# Antibody variants against a Penicillium velvet domain

An asparagine in a short loop of the target, a velvet domain-containing protein from Penicillium, stood out because both chains of the starting antibody Fv met it. All structures and changes in binding described here were computed, and none was checked by experiment.

Target sequence: MAAREFNLTFEAAPPANVRPGVPFAIPMVIAVRPIGTPASSGHHLVVNASLRDENCTAAAVELGGSLTASVISGRATFSSLMIPRPGRYRIRVMLSAATNNGVVTKEYVDSEVINVNAAA

Starting antibody: VH: QVQLVQSGAEVKKPGSSVKVSCKASGYTFDLNVYSWVRQAPGQGLEYLGIIVELFNIPNYNEKFKGRVTITADKSTSTAYMELSSLRSEDTAVYYCARQDVFEDEPGVTTDVWGQGTMVTVSS VL: DVVMTQSPLSLPVTLGQPASISCRSSQSLLDSDGDTRLYWFQQRPGQSPRRLIYKASNRDSGVPDRFSGSGSGTDFTLKISRVEAEDVGVYYCMQTIQGPRTFGQGTKLEIK

Here is the predicted structure of the unmutated complex.
């Protein structure tokens, strides 16, 4: 019986279009909302951002910027994100809890497609 | 590629302390979890504790609480384990490991072990 | 503490034949998120341990497909479909459902 502990949503999503190597104009913001009273609610919560191909089948090229953020007051903010190479991608944001027995990945959310091209 | 390099072998007298270092190279992550495991000669693996580097929060096996101290220094990418009041039964190889994939990122290898540090406790 | 019990503790195997190692836990390793917190490690002679299987049945990157993990609840098995010379070593199960992490006693695999 699998139970989600958190619901993750983009409060400020990545841009739909961006130039290669140019930091996002607006920081990406993730809302992290507990479902009921999760066992992990008393732990340190962190999120990580990674770059995936548009179909989320494989990790893609390097994602730049601050790729780890703490969850504070139900939010996590990623500043200065940038994608160095042209292409079509999604950003995966993975929530983890630091427990007394390690770091456990809980949930993730994927962004909509980001078009990275020099004409943007 | 990530490597963990541990400090060299030590010979200690009963009642003394030992501090083993574990330096990570090649990769830096804001969220590093280091664990410490020991193995007495001809014996199995025994867990000592962990530290979550970002929060500087150690968690110990209660068997060793009071004698073990685990710390990390983010500026040098080095974790430390100190064991005090040494006894002959503490003679073992002490391993550090980093196991973030252990906690859920298939295809990203974070199961990395140091080479081990032999600590011999004898009079 | 969660007790992990392996059998057999010594496993001589003819090269090319299958091997099977059992691990039983003193409580369920099924976590509230639906994952089973059971892991298998290999330690070759003179080497550091290496993870083979995570979450009961998933092979780690670079682990040959002749290794497979199975089981649920309290009963788990590591199988090697055809033992090769490089498989000599000690195999450990480990749980992370409850601190402290605990290992089984180890199973020494040898070629007879």
């Amino acid at each position: 019986m699998a139970a989600r502990e958190f619901n993750l949503t983009f409060e400020a999503a990545p841009p739909a279009n961006v130039r290669p190597g140019v930091p996002f104009a607006i920081p990406m913001v993730i809302a992290v909302r507990p479902i009921g009273t999760p066992a992990s609610s008393g732990h340190h919560l962190v999120v990580n951002a990674s770059l995936r191909d548009e179909n989320c089948t494989a990790a893609a090229v390097e994602l730049g910027g601050s790729l780890t953020a703490s969850v504070i007051s139900g939010r996590a903010t990623f500043s200065s994100l940038m994608i160095p190479r042209p292409g079509r991608y999604r950003i995966r944001v993975m929530l983890s809890a630091a427990t007394n027995n390690g770091v456990v990945t809980k949930e993730y959310v994927d962004s909509e497609v980001i078009n990275v091209n020099a004409a943007a | 590629q990530v490597q963990l390099v541990q400090s060299g072998a030590e010979v200690k007298k009963p009642g003394s302390s030992v501090k083993v270092s574990c330096k990570a190279s090649g990769y830096t992550f804001d969220l590093n979890v280091y664990s410490w495991v020991r193995q007495a000669p001809g014996q199995g693996l025994e867990y000592l504790g962990i530290i979550v580097e970002l929060f500087n929060i150690p968690n110990y096996n209660e068997k060793f609480k009071g004698r073990v101290t685990i710390t990390a220094d983010k500026s040098t990418s080095t974790a430390y384990m100190e064991l005090s009041s040494l006894r002959s039964e503490d003679t073992a190889v002490y391993y550090c490991a980093r196991q973030d994939v252990f906690e859920d990122e298939p295809g990203v290898t974070t199961d990395v072990w140091g080479q081990g540090t032999m600590v011999t406790v004898s009079s | 503490d969660v007790v992990m019990t392996q059998s057999p503790l010594s496993l001589p195997v003819t090269l090319g034949q299958p091997a099977s190692i059992s691990c039983r836990s003193s409580q369920s390793l099924l976590d509230s998120d639906g994952d089973t917190r059971l892991y298998w490690f290999q330690q070759r002679p003179g080497q550091s341990p290496r993870r083979l299987i995570y979450k009961a049945s998933n092979r780690d990157s670079g682990v040959p497909d002749r290794f497979s993990g199975s089981g649920s609840g309290t009963d788990f098995t590591l199988k090697i479909s055809r033992v090769e010379a490089e498989d000599v070593g000690v195999y450990y199960c480990m749980q992370t459902i409850q601190g402290p992490r605990t290992f089984g006693q180890g199973t020494k695999l040898e070629i007879k």

Numbering runs sequentially along each chain, and antibody residues are marked VH or VL. The asparagine, target N101, initially lay against VH I50 and hydrogen-bonded to VL R101 and the backbone of VL T96. Nearby, hydrophobic VH side chains covered target H44, V46, A98 and V103.

## 1. VH 103, VL 32 and VL 37

The first variant combined E to D at VH position 103, S to P at VL position 32 and R to F at VL position 37, leaving predicted binding unchanged. Neither acid at VH 103 had a steady partner. VL P32 lost the serine's backbone hydrogen bond to target A3, while VL F37 removed a positive charge near target K106 and only grazed V104. Loss and relief may have cancelled. The starting design remained the reference, the best design so far.

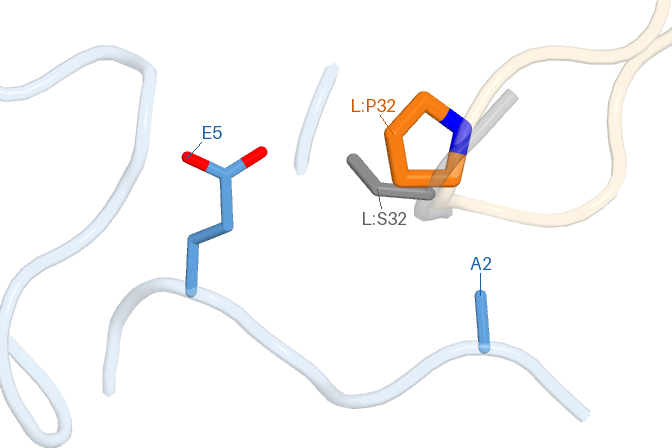
S to P at VL position 32 near target A2 and E5, with the old side chain gray, the new one orange and target residues blue. Dashes in these pictures mark polar contacts in a single prediction; only those that persist from model to model count as bonds in the text.

## 2. VH 55 and VH 103

With F to D at VH position 55 and E to I at VH position 103, predicted affinity held level. VH F55 had covered target H44, V46 and A98, whereas aspartate only brushed H44, which also lost contact with VH I57. New packing of VH I103 against target S50 may have compensated. Neither mutation was kept.

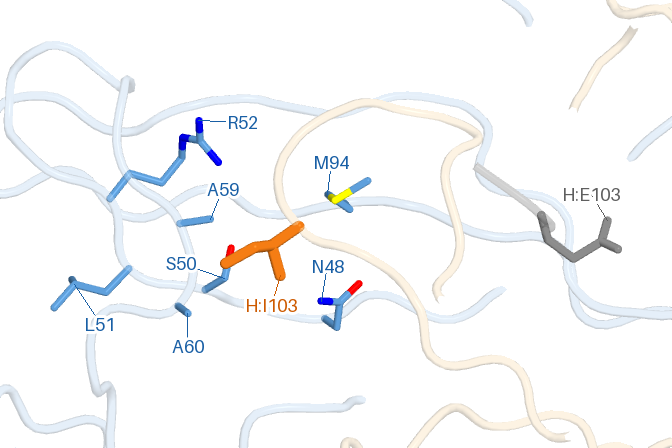
E to I at VH position 103 near target N48, S50 and R52, with the old binder laid onto the new pose.

## 3. VL 33

D to E at VL position 33 made no appreciable difference to predicted binding. Aspartate had skimmed the target, while the longer glutamate formed a salt bridge with target K106 but also approached target E5. Repulsion plausibly offset attraction, and the reference stood.

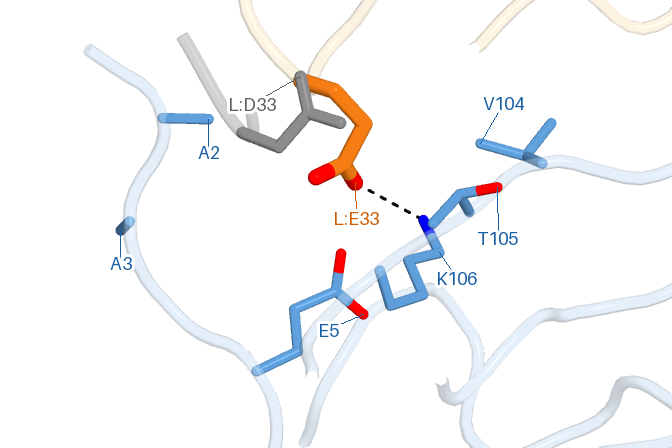
D to E at VL position 33, with target A3, E5 and K106.

## 4. VH 55 and VL 101

The variant with F to Y at VH position 55 and R to K at VL position 101 was predicted to bind more weakly and was dropped. It could not be placed reliably on the target, so its contacts were unknown. Tyrosine added a hydroxyl beside a largely nonpolar patch, and lysine may not have reproduced arginine's hydrogen bond to the target N101 backbone. Either could have been responsible.

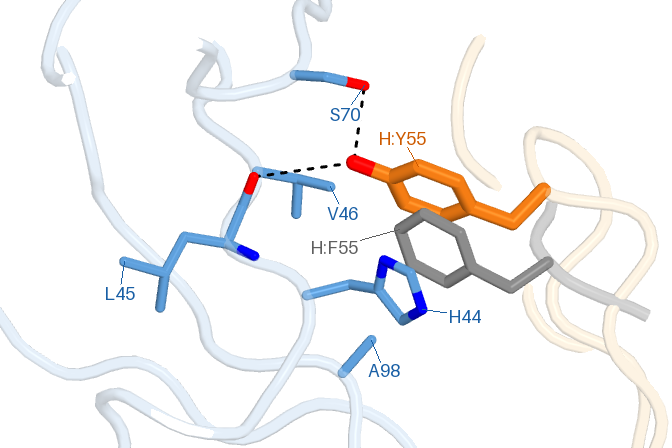
F to Y at VH position 55, with target H44, V46 and A98.

## 5. VH 104

D to G at VH position 104 was computed to be favorable, and this variant became the reference. Neither residue touched the target steadily, so direct contacts did not explain the gain. Glycine may have allowed CDR-H3 a more suitable backbone shape, or losing the charge may have helped.

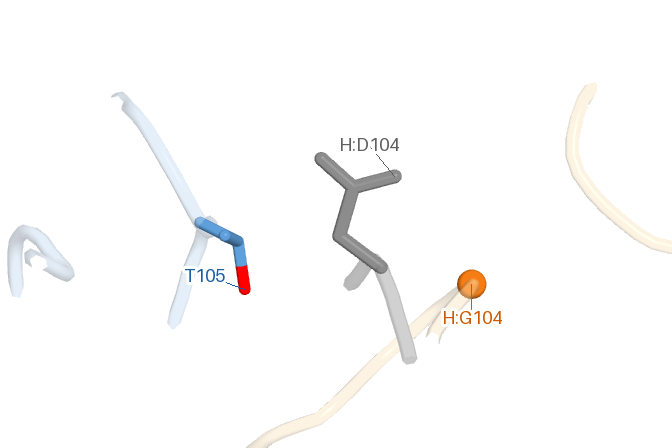
D to G at VH position 104, with target T105.

## 6. VH 59

After N to L at VH position 59, predicted affinity fell. Asparagine had rested against target N100, and leucine reached both N100 and N101. The wider contact probably suited this polar loop poorly, since a leucine side chain can cover amides but cannot hydrogen-bond to them. VH N59 stayed.

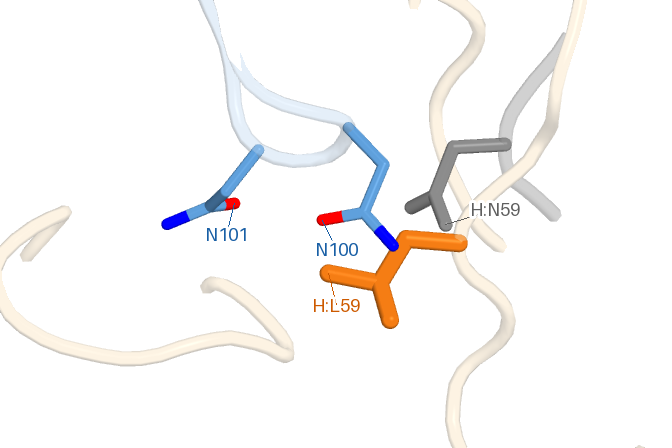
N to L at VH position 59, beside target N100 and N101.

## 7. VH 55, VH 103 and VL 99

Combining F to S at VH position 55, E to V at VH position 103 and G to Q at VL position 99 was computed to be neutral. Serine gave up the ring's packing on target H44 and A98, while valine settled against target N48. VL Q99 hydrogen-bonded to target N101 and the N100 backbone, a loop that glycine had scarcely reached. Elsewhere, hydrogen bonds were gained, but the salt bridge from VL D33 to target K106 disappeared. These exchanges apparently balanced, and the reference stood.

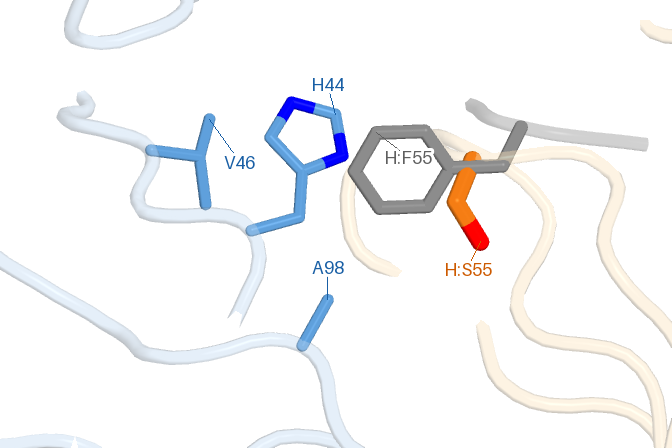
F to S at VH position 55, with target H44, V46 and A98.

## 8. VH 33, VH 52 and VL 99

Together, V to S at VH position 33, V to L at VH position 52 and G to A at VL position 99 improved predicted binding, and all were carried forward. Both valines had contacted target V103. Serine now had no steady partner, and leucine lay against target A98 and G102. VL A99 packed against target N101 where glycine had grazed it, although VH I50 lost contact with N101 and VH L54 with target V46. No single mutation could be credited.

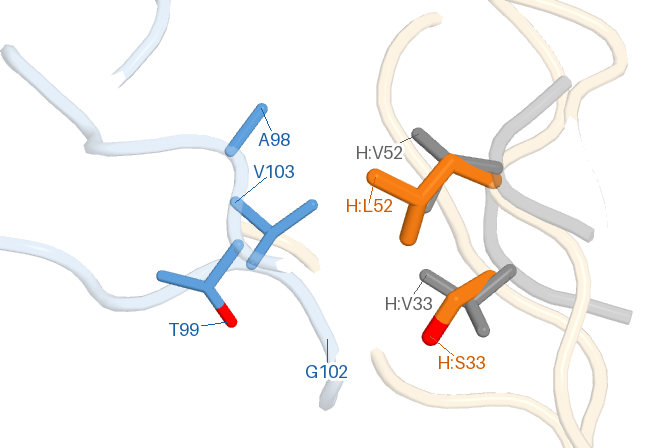
V to L at VH position 52 and V to S at VH position 33, with target A98, G102 and V103.

## 9. VH 54

L to G at VH position 54 reduced predicted binding and was not kept. Leucine had only lightly touched target V46 and T68, but with glycine those contacts vanished, as did the packing of VH L31 on target V103. The leucine may have supported neighboring side chains, or glycine may have loosened CDR-H2.

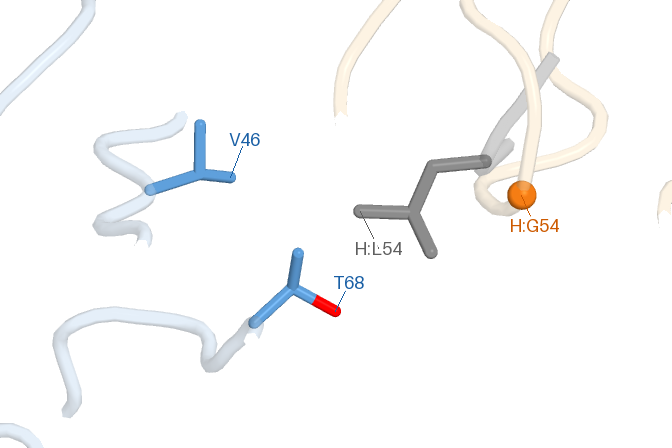
L to G at VH position 54, with target V46 and T68.

## 10. VH 52

With L to V at VH position 52, predicted affinity rose, giving a new reference. Valine exchanged contact with target A98 for V103 while keeping G102. VH I50 returned to target N101 and VH L54 to target V46, suggesting that the smaller side chain let CDR-H2 seat more closely. The gain in variant 8 therefore probably came from one or both of its other mutations.

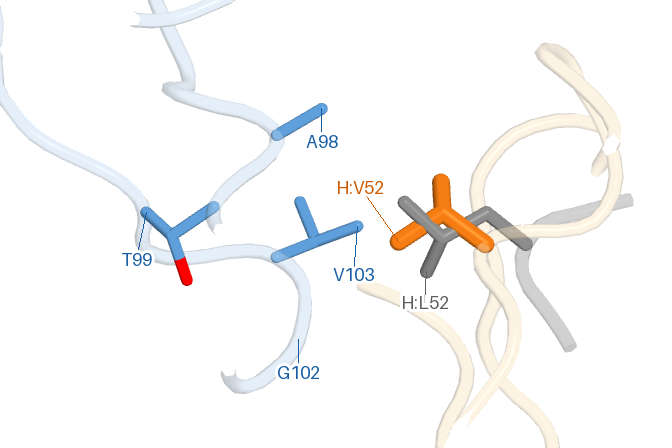
L to V at VH position 52, with target A98, G102 and V103.

## 11. VH 55

F to L at VH position 55 left predicted binding about the same. Leucine retained target H44 and A98 but missed V46, and VH P106 lost contact with target M94. An aromatic ring thus appeared dispensable here, although the reference kept it.

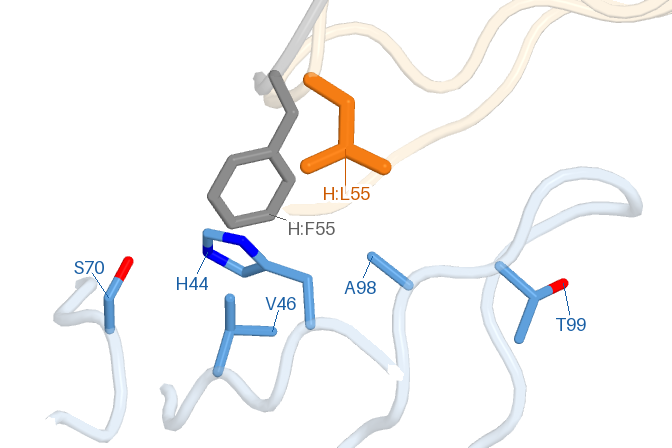
F to L at VH position 55, near target H44, V46 and A98.

## 12. VL 101

R to Y at VL position 101 was computed to be strongly unfavorable and was discarded. Arginine had hydrogen-bonded to both the backbone and side chain of target N101, whereas the tyrosine variant yielded no trustworthy bound structure. A rigid, neutral ring probably could not replace the flexible reach and hydrogen-bond donors of arginine.

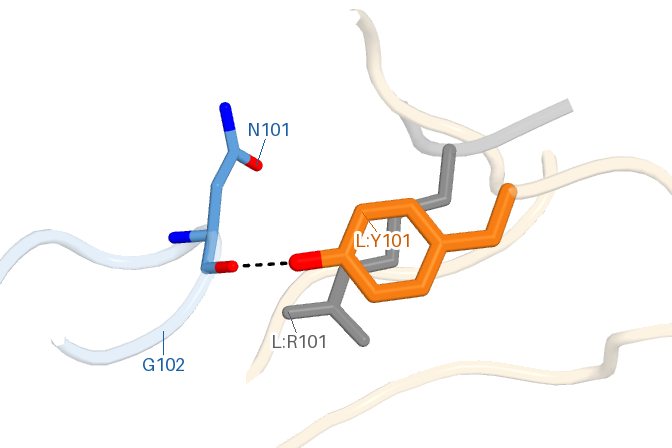
R to Y at VL position 101, with target N101 and G102.

## 13. VH 99 and VH 103

The variant carrying Q to E at VH position 99 and E to P at VH position 103 was predicted to bind far more tightly and became the reference. Neither residue at VH 99 had a steady target contact, and proline merely brushed target N48 and S50 where glutamate had packed against S50.

Elsewhere, VH E105 gained a salt bridge with target R52, VH D30 packed against target T68, and VL R37 no longer sat near the like charge of target K106. Proline restricts the backbone, so a reshaped CDR-H3 was a plausible cause, but the mutations were not tested separately.

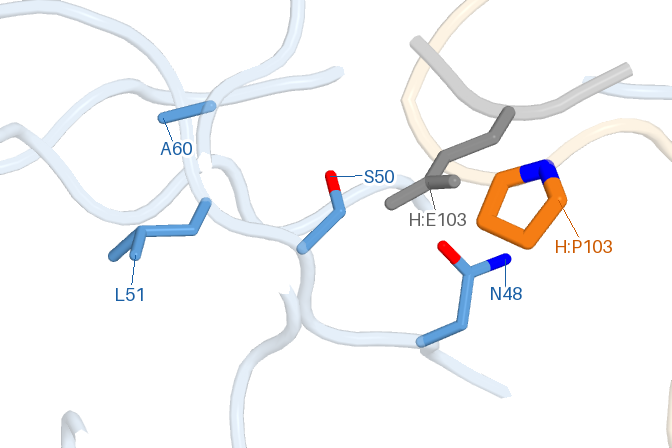
E to P at VH position 103, near target N48 and S50.

## 14. VH 31, VH 105 and VL 101

When L to W at VH position 31, E to A at VH position 105 and R to Y at VL position 101 were combined, predicted affinity fell sharply. No dependable binding arrangement emerged, and the reference stood. The original residues had supplied packing on target V46, the salt bridge to R52 and hydrogen bonds to N101, respectively. Given variant 12, tyrosine could have sufficed for the drop, leaving the other mutations unresolved.

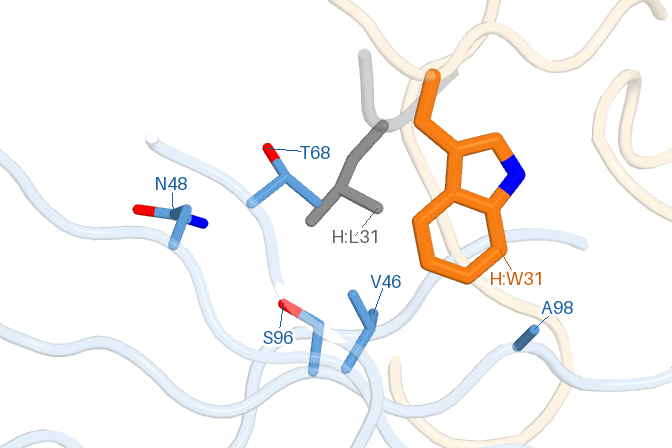
L to W at VH position 31 near target V46, N48 and T68, with the variant laid onto the earlier design's pose.

## 15. VH 30, VH 58 and VL 97

D to P at VH position 30, P to T at VH position 58 and I to L at VL position 97 left predicted binding essentially unchanged and were not kept. VH P30 lost aspartate's hydrogen bond to target T68. VH T58 and VL L97, at positions previously without steady contacts, grazed target N100 and N101, respectively. New packing of VH I57 against target A98 and N100 may have offset the lost bond and the return of VL R37 toward target K106.

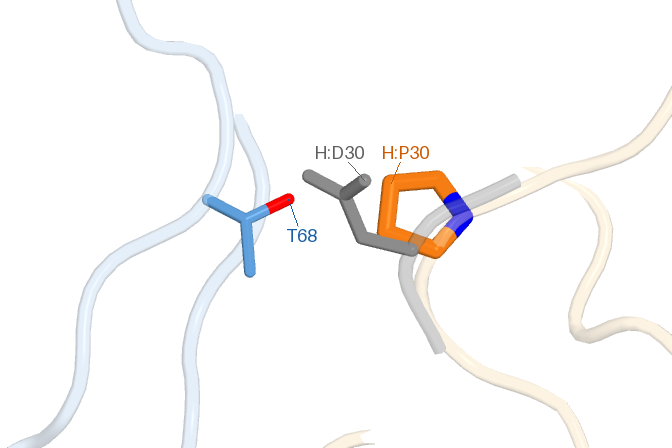
D to P at VH position 30, with target T68.

## The resulting design

Variant 13 was the best overall and was predicted to bind far more tightly than the start. It differed by VH S33, E99, P103 and G104, and by VL A99.

Final antibody: VH: QVQLVQSGAEVKKPGSSVKVSCKASGYTFDLNSYSWVRQAPGQGLEYLGIIVELFNIPNYNEKFKGRVTITADKSTSTAYMELSSLRSEDTAVYYCAREDVFPGEPGVTTDVWGQGTMVTVSS VL: DVVMTQSPLSLPVTLGQPASISCRSSQSLLDSDGDTRLYWFQQRPGQSPRRLIYKASNRDSGVPDRFSGSGSGTDFTLKISRVEAEDVGVYYCMQTIQAPRTFGQGTKLEIK

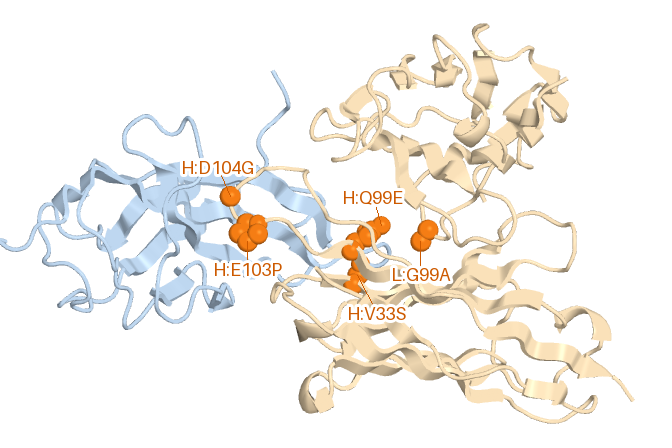
The whole final complex, with the target pale blue, the binder pale orange and side chains that differ from the start as orange spheres.

## What the predictions favored

At the target's polar loop, the predictions favored arginine at VL 101 to hydrogen-bond with N101, supported by the VL T96 backbone and packing from VL A99 and VH I50. Beside target N100, asparagine was preferred to leucine at VH 59.

Across target H44, V46, A98 and V103, the best design used hydrophobic side chains, notably compact valine at VH 52 and leucine at VH 54. VH 55 accepted either phenylalanine or leucine.

Along the target's strands, the favored CDR-H3 had glycine at VH 104 and the pairing of VH E99 with P103. VH E105 met target R52, VH P106 lay against target M94 and Y108, and the backbones of VH G104 and G107 bonded to target R92 and T105.

The predictions argued most strongly against tyrosine at VL 101, and also against glycine at VH 54, leucine at VH 52 or 59, and VH Y55 combined with VL K101.